Let's begin with a tryptophan. It sits in a loop of our target, a DUF1871 domain-containing protein from Gemmatimonadaceae, and shares its part of the surface with methionines, acidic side chains and stretches of accessible backbone.

Here is the target: MSDDDAHLIAAVSEVLFARWDPIGAKAMDPAWPRDEYEGYAASVLALVRANASDDVVAELLARIEDHWMGLTPSPLAGRIEVAAQLRAVVRQSRERHG

And here is our starting design, an 88-residue minibinder: MKKMLYKTAKRLLELLKKDKKALEKLAEKYEDYINEIIEEAESSEDPAEFFVERGDISALIALVIYALENPEEGEELFEEVIEKLKKQ

Predicted structure:
Amino acid sequence: MSDDDAHLIAAVSEVLFARWDPIGAKAMDPAWPRDEYEGYAASVLALVRANASDDVVAELLARIEDHWMGLTPSPLAGRIEVAAQLRAVVRQSRERHG
Amino acid sequence: MKKMLYKTAKRLLELLKKDKKALEKLAEKYEDYINEIIEEAESSEDPAEFFVERGDISALIALVIYALENPEEGEELFEEVIEKLKKQ
Repeated sequence: MSDDDAHLIAAVSEVLFARWDPIGAKAMDPAWPRDEYEGYAASVLALVRANASDDVVAELLARIEDHWMGLTPSPLAGRIEVAAQLRAVVRQSRERHG
Repeated sequence: MKKMLYKTAKRLLELLKKDKKALEKLAEKYEDYINEIIEEAESSEDPAEFFVERGDISALIALVIYALENPEEGEELFEEVIEKLKKQ
């Protein structure tokens, strides 16, 4: 993984933990490792880099919740907000580090 | 994915042993959807293998709920699941 990809993965991972957090890890334990969702970050980053809409990214989040985690998907409006934040952080991270 | 699940399972077991109150909101949030998973596991010949093969966060939440209701049996099962996940 390139250094550029690594810092983008880290940025995506942080948004997934800070804003999405479907298991509620932050509420359970403030010391919970913030890379809990890093395993999903590459798939999310791929869509954001391809300029997928926030709706498409939100759908990926729902598929992760349903298919990979076995959970009922979180509300659409919240997933769209997370998708917008993912789009923003990837754009900002590339401008500042790239 | 099994290595991610292993790390999450270890963290949940630590909370189960140290701070069960931290897990009450998780259990409350998912209780209605998890009972079916627990029933399937109880009818399985090897409940620990059932949870490992299901291999998702919902299986871990089911174990948490079971262990909150069955402290000794639930923790033992949870530890067995973690050992199986470690080996995969």

Every structure and binding outcome we discuss comes from a prediction model, and none has been measured.

At the outset, the binder's first helix runs past target M28, W32, E36 and Y40. Its second helix meets target P22, M28 and L71, and the start of its fourth lies against target M69 and G70. We compare each mutant with the current lead, the best design so far.

## Mutant 1: S58A

In the S58A variant, the binder's predicted hold on the target is essentially unchanged. This helix 4 position touches target G70 and makes a backbone-to-backbone hydrogen bond with M69. Alanine does both, so the serine hydroxyl seems dispensable here. We keep the starting design.

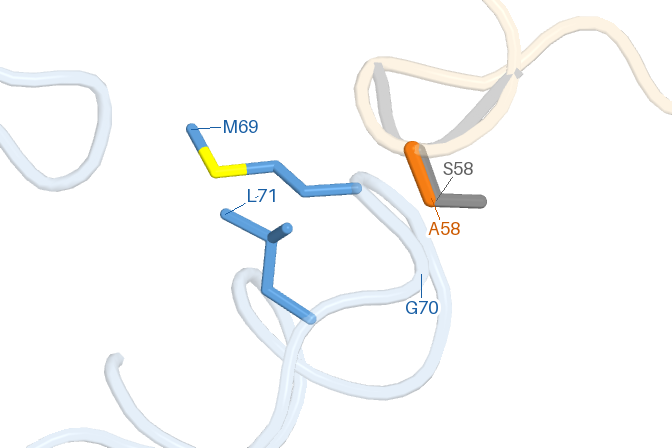
S58A, with the old side chain in gray, the new one in orange, and target M69, G70 and L71 in blue. Only one of the repeated predictions is pictured each time, with dashes for its possible hydrogen bonds; a bond that most other predictions lack is treated as absent in the text.

## Mutant 2: D56N

D56N is expected to leave binding as is. In the loop before helix 4, aspartate and asparagine both rest against target M69, suggesting that this contact doesn't need a negative charge. The lead stays.

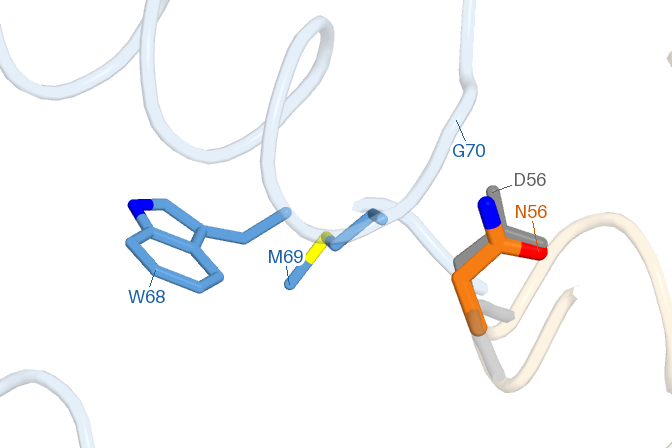
D56N beside target W68, M69 and G70.

## Mutant 3: I57R

For I57R, the computed call on binding is strongly unfavorable. Isoleucine, in helix 4, lies against target M69 while their backbones share a hydrogen bond. With arginine, the model cannot place the binder reliably, so we have no new contacts to inspect. A long, charged side chain probably fits poorly beside that greasy methionine.

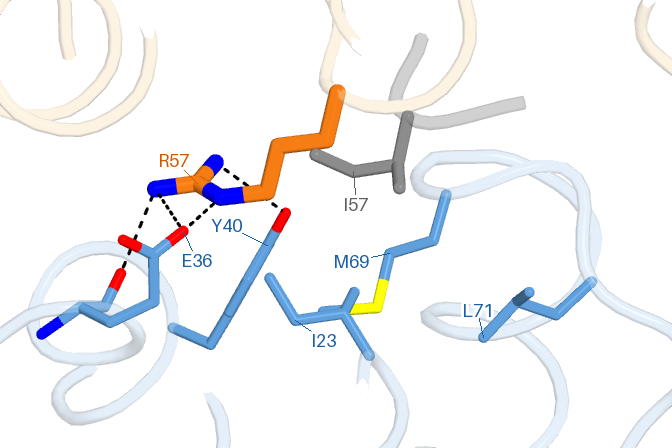
I57R among target I23, E36, Y40, M69 and L71.

## Mutant 4: R11L/Y30L

Carrying R11L/Y30L, the binder is severely impaired in predicted binding relative to the current lead. Binder R11, in helix 1, lies along target W32 and P33. Binder Y30, in helix 2, touches target L71 and hydrogen-bonds to the P22 backbone, which a leucine side chain cannot do. No dependable complex emerges, and we can't tell which mutation is responsible.

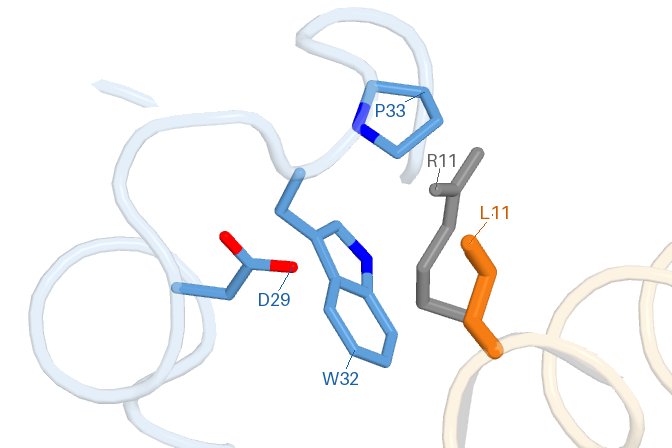
R11L near target D29, W32 and P33.

## Mutant 5: N35E

With N35E, the model suggests, the binder may well bind just as before. Neither residue at this helix 2 position keeps up any contact with the target, which presumably explains why the added charge matters little. We leave it behind.

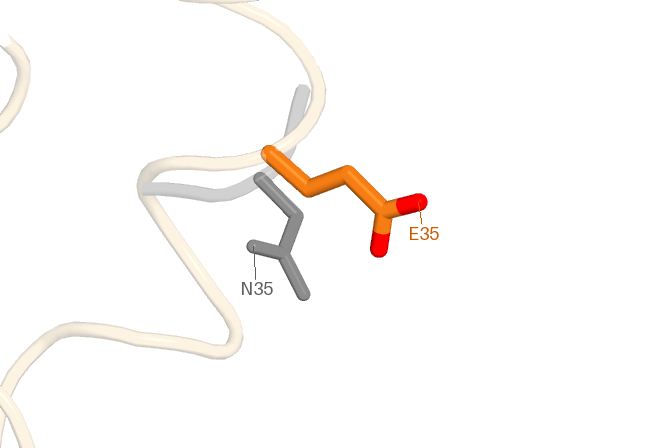
N35E, with no target residue close enough to draw.

## Mutant 6: Y30H/Y33R

In the Y30H/Y33R variant, the binder's modelled hold is much stronger. Both positions are in helix 2. Histidine 30 keeps the contact with target L71, moves the hydrogen bond from the P22 backbone to that of I23, and leans on I23 too. At position 33, where tyrosine only grazes target T72, arginine bonds to the G70 backbone.

The neighbors join in: binder K25 bonds to the backbone of target A27, while binder L26 and K29 reach target I23. The helix seems to settle more snugly against the target, though we can't credit either mutation alone. This pair becomes the current lead.

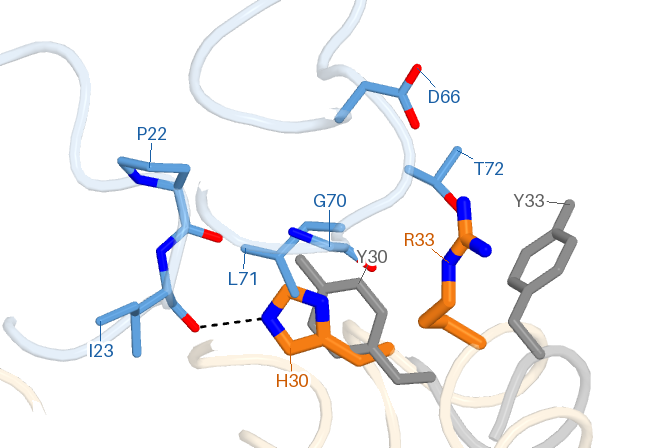
Y30H/Y33R with target P22, I23, G70, L71 and T72.

## Mutant 7: L23K

L23K is expected to make little difference to binding. This helix 2 leucine only brushes target M28, and lysine makes no lasting contact. Binder I57 gains target L71 while binder K25 loses its bond to A27. The position looks peripheral, and the lead stands.

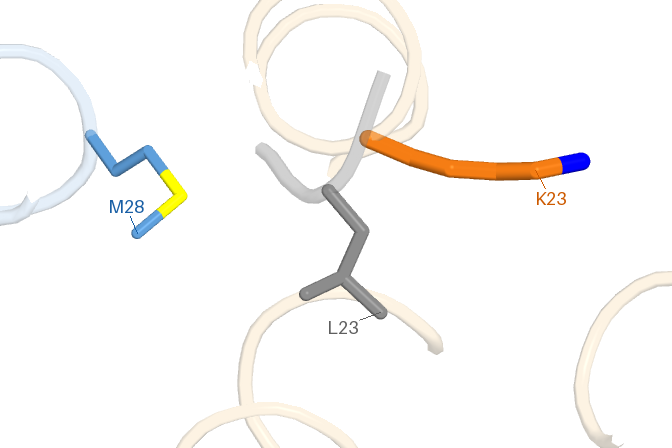
L23K beside target M28.

## Mutant 8: L26F

When L26F is evaluated for binding, the prediction is unfavorable. Like leucine, phenylalanine at this helix 2 position meets target I23 and M28. But binder K25 loses target A27, and binder K29 loses I23 and G24, as though the larger ring props the helix away. New salt bridges from binder R11 to target D35 and E36 don't make up the difference.

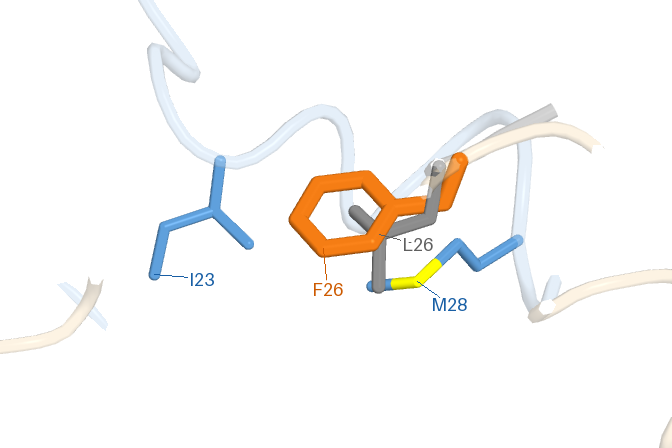
L26F with target I23 and M28.

## Mutant 9: L12M/K25R

Carrying L12M/K25R, the binder falls behind the current lead in computed binding. Leucine 12, in helix 1, sits against target M28 and W32, whereas methionine merely skims I23 and W32. At position 25, arginine shifts the hydrogen bond from the backbone of target A27 to that of M28. The R11 salt bridges appear again. Looser hydrophobic packing is a plausible cause, but the mutations aren't separated.

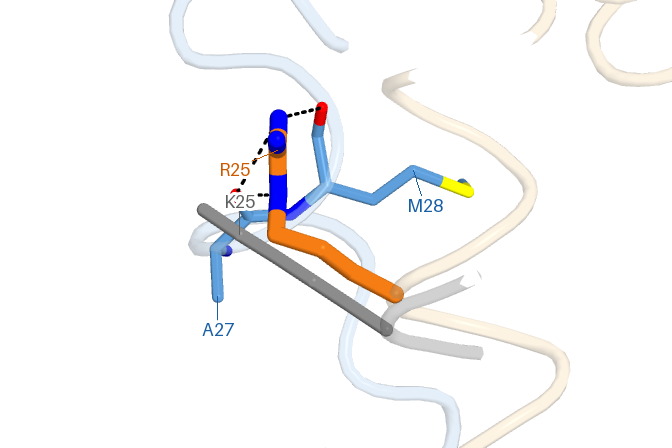
K25R beside target A27 and M28.

## Mutant 10: L15V

With L15V, the binder is predicted to bind less avidly. From helix 1, leucine spans target M28, D29 and W32, while the shorter valine reaches only M28. Binder K25 and K29 also lose their contacts with target A27, I23 and G24. Reach appears to matter here.

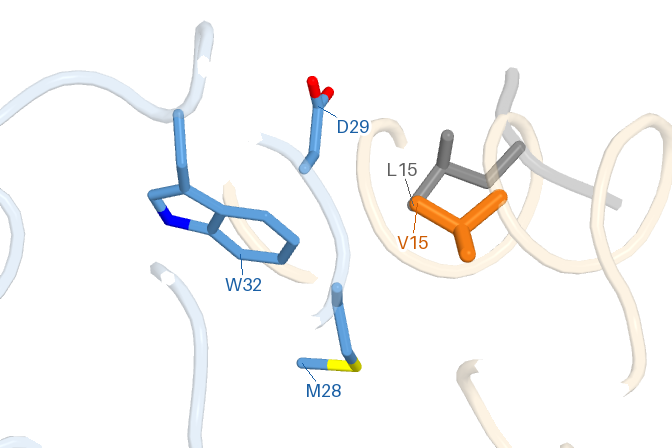
L15V facing target M28, D29 and W32.

## Mutant 11: R11Y/L26N

In the R11Y/L26N variant, the computed hold is far weaker. Tyrosine keeps arginine's contacts with target W32 and P33 and adds D29. Asparagine stays against target M28 but trades leucine's packing with I23 for a bond to its backbone, and binder K25 and K29 let go again. A polar group may be poorly suited between those hydrophobic side chains, although tyrosine could share the blame.

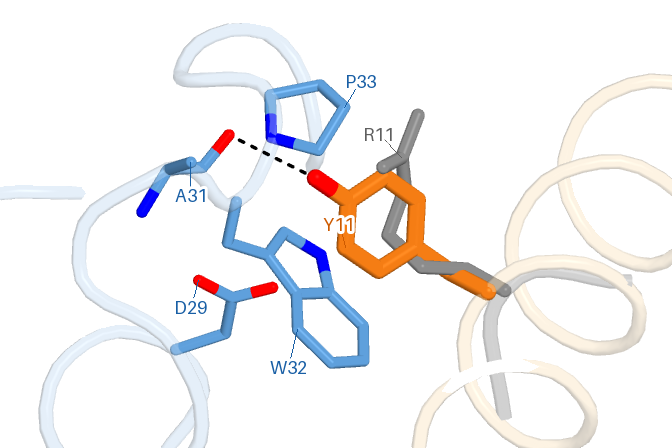
R11Y near target D29, A31, W32 and P33.

## Mutant 12: R11Y/L12V

R11Y/L12V is expected to weaken binding greatly. Tyrosine remains against target W32 and P33, this time hydrogen-bonding to D29. Valine keeps target W32 but loses M28, and binder L15 loses M28 as well. In helix 2, K25 gives up its bond to target A27 and H30 its packing with I23. Uncovering M28 may be costly, but neither mutation is tested alone.

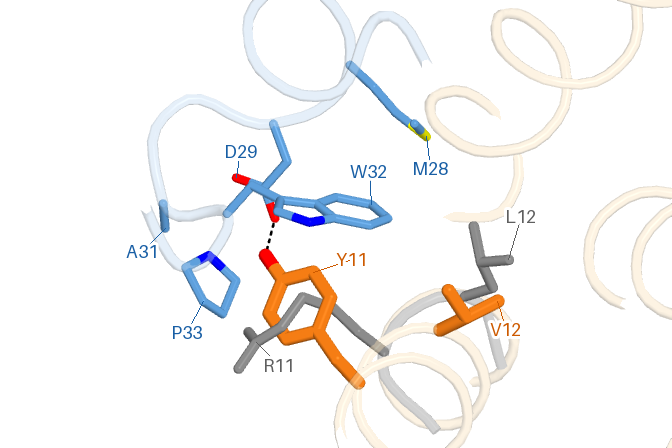
R11Y/L12V with target M28, D29, W32 and P33.

## Mutant 13: L26F/R33L

For L26F/R33L, the model's call on binding is unfavorable. Phenylalanine now holds target M28 without I23. Leucine 33 cannot make arginine's bond to the target G70 backbone and only grazes G70 and L71. We see the same K25 and K29 losses and R11 salt bridges as with L26F alone. Since that mutation is already a setback, the cost of R33L remains unclear.

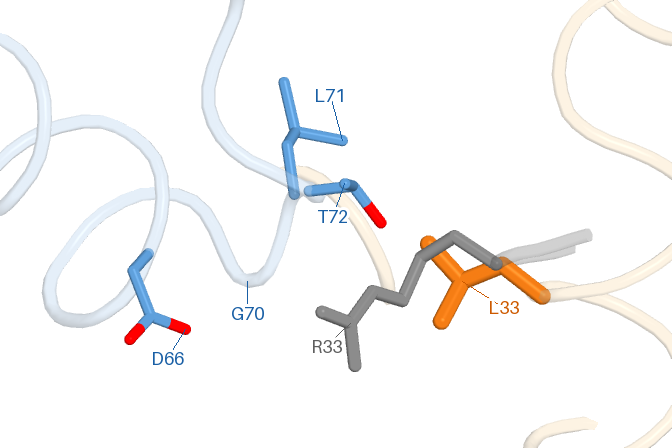
R33L near target D66, G70, L71 and T72.

## Mutant 14: L26T

Carrying L26T, the binder is impaired in modelled binding against the current lead. Threonine, like asparagine, keeps target M28 and swaps packing with I23 for a bond to its backbone. Around it, contacts reshuffle: binder K29 trades target I23 for a bond to the P22 backbone, binder I57 and I61 gain L71 and I23 respectively, and binder L15 and K25 lose D29 and A27. The gains apparently don't replace leucine's nonpolar bulk.

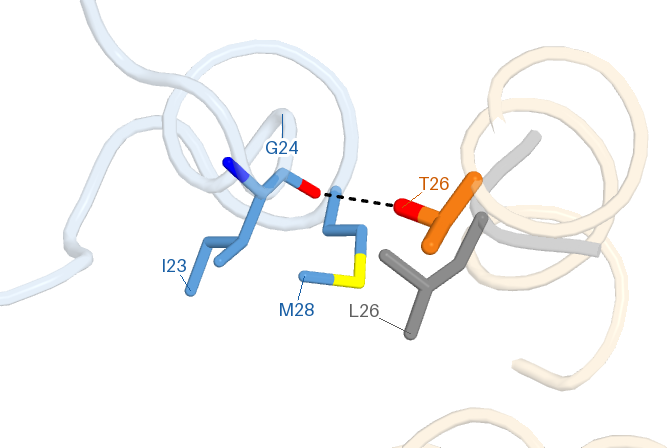
L26T beside target I23, G24 and M28.

## Mutant 15: R11H/D56S

With R11H/D56S, the prediction is that the binder may well bind far less avidly. Histidine retains target W32 and P33 and bonds to D29. Serine has only glancing contact with target W68 and M69, where aspartate rests against M69. Binder K25 loses its bond, while binder M4 gains target E36 and S58 a bond to the M69 backbone. These modest changes don't readily explain so large a drop.

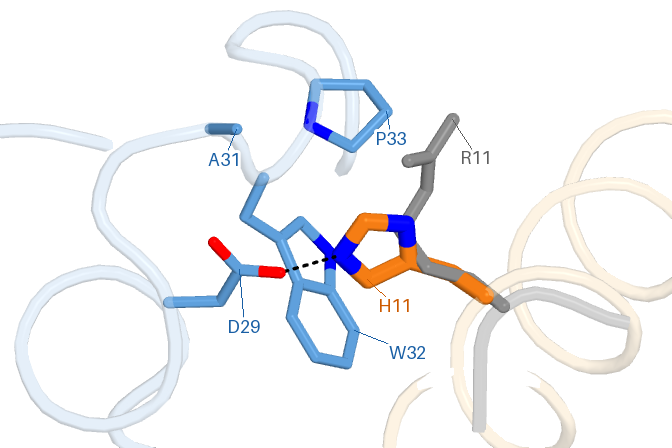
R11H near target D29, A31, W32 and P33.

## Mutant 16: T8Y/L15V

In the T8Y/L15V variant, the predicted hold is much weaker. Threonine 8, in helix 1, hydrogen-bonds to target E36. Tyrosine instead meets target I23 and M28, bonding to the I23 backbone, and the whole binder shifts. Valine 15 loses steady contact, binder R11 and L12 come off target W32, and binder H30 picks up T72. The loss exceeds that from L15V alone, suggesting that the bulky tyrosine pushes the binder out of register.

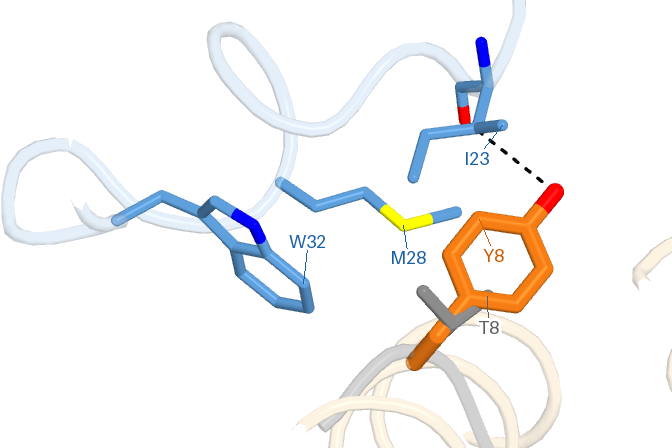
T8Y, with the old binder laid onto the new pose, near target I23, M28 and W32.

## Mutant 17: K29R

K29R is expected to improve binding. In helix 2, lysine lies across target I23 and G24. Arginine preserves that packing and adds hydrogen bonds to the backbone of target D21, P22 and I23. Its broad guanidinium group can donate to several carbonyls at once, which likely suits this loop. Binder R11 also gains a salt bridge with target E36. We add K29R to the current lead.

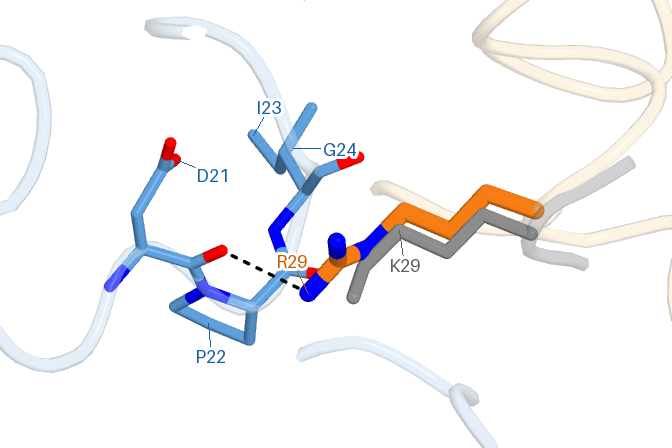
K29R with target D21, P22, I23 and G24.

## Mutant 18: K25H/R29Y

Evaluating K25H/R29Y gives an unfavorable binding prediction. Histidine 25 exchanges lysine's bond to the target A27 backbone for one to I23, and touches M28. Tyrosine 29 only skims target P22 and I23, giving up arginine's backbone bonds. Binder R11, R33 and S58 also lose polar links to target E36, T72 and G70, respectively. Losing the arginine network is a likely cause, though histidine may contribute.

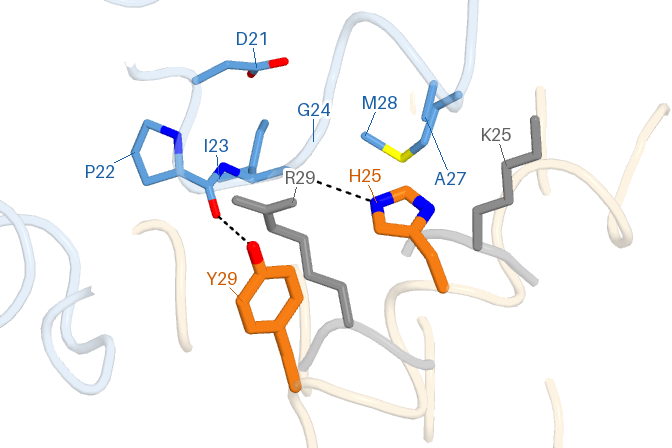
K25H/R29Y with target D21, P22, I23, A27 and M28.

## Mutant 19: L26G

Carrying L26G, the binder is predicted to bind far more weakly than the current lead. Leucine's packing with target I23 and M28 dwindles to faint contact. Binder K25 loses target A27 and binder R29 loses I23, although H30 gains a bond to the P22 backbone. Glycine probably leaves a hollow, and it may loosen the helix too.

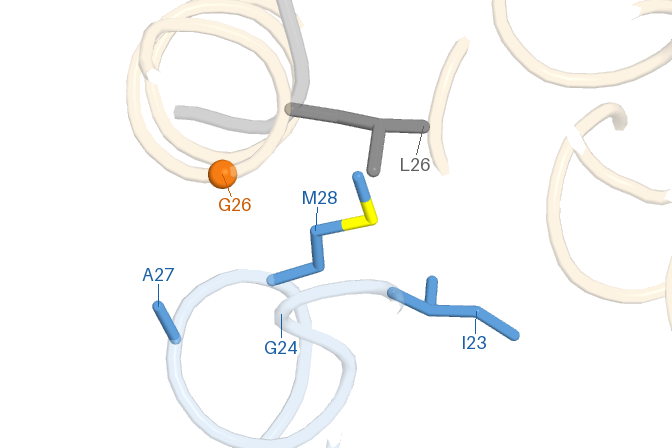
L26G facing target I23, G24, A27 and M28.

## What this target wants

Our best design carries K29R/Y30H/Y33R and is predicted to bind far better than the start, with an interface that is modelled confidently.

Here is its sequence: MKKMLYKTAKRLLELLKKDKKALEKLAERHEDRINEIIEEAESSEDPAEFFVERGDISALIALVIYALENPEEGEELFEEVIEKLKKQ

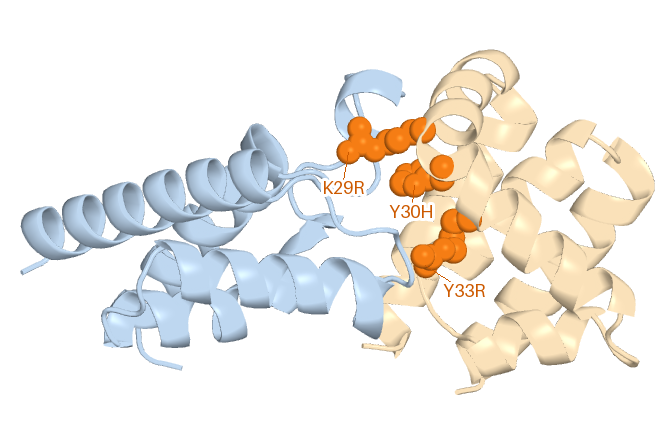
The final complex, with the target in pale blue, the binder in pale orange and the K29R/Y30H/Y33R side chains as orange spheres.

So what should we take home? The predictions favor side chains in binder helix 2 that hydrogen-bond to the target's backbone: arginine at 29 for D21 through I23 and, tested as a pair, histidine at 30 for I23 with arginine at 33 for G70.

They also favor well-sized hydrophobic residues over target I23, M28 and W32. At binder position 26, leucine beats the larger, smaller and more polar alternatives tried. Leucine is preferred to valine at 15, and leucine looks useful at 12, though that evidence comes from paired mutations. With the same caveat, the predictions favor keeping binder T8 by target E36, and binder R11 along W32 and the nearby acids. Against target M69, they favor the nonpolar binder I57, while the conservative changes at 56 and 58 are tolerated.

The things to avoid are arginine at 57, a bulky ring at 8 or 26, and trading hydrophobic packing for an isolated polar contact. In these predictions, new hydrogen bonds pay off when the packing around them stays in place.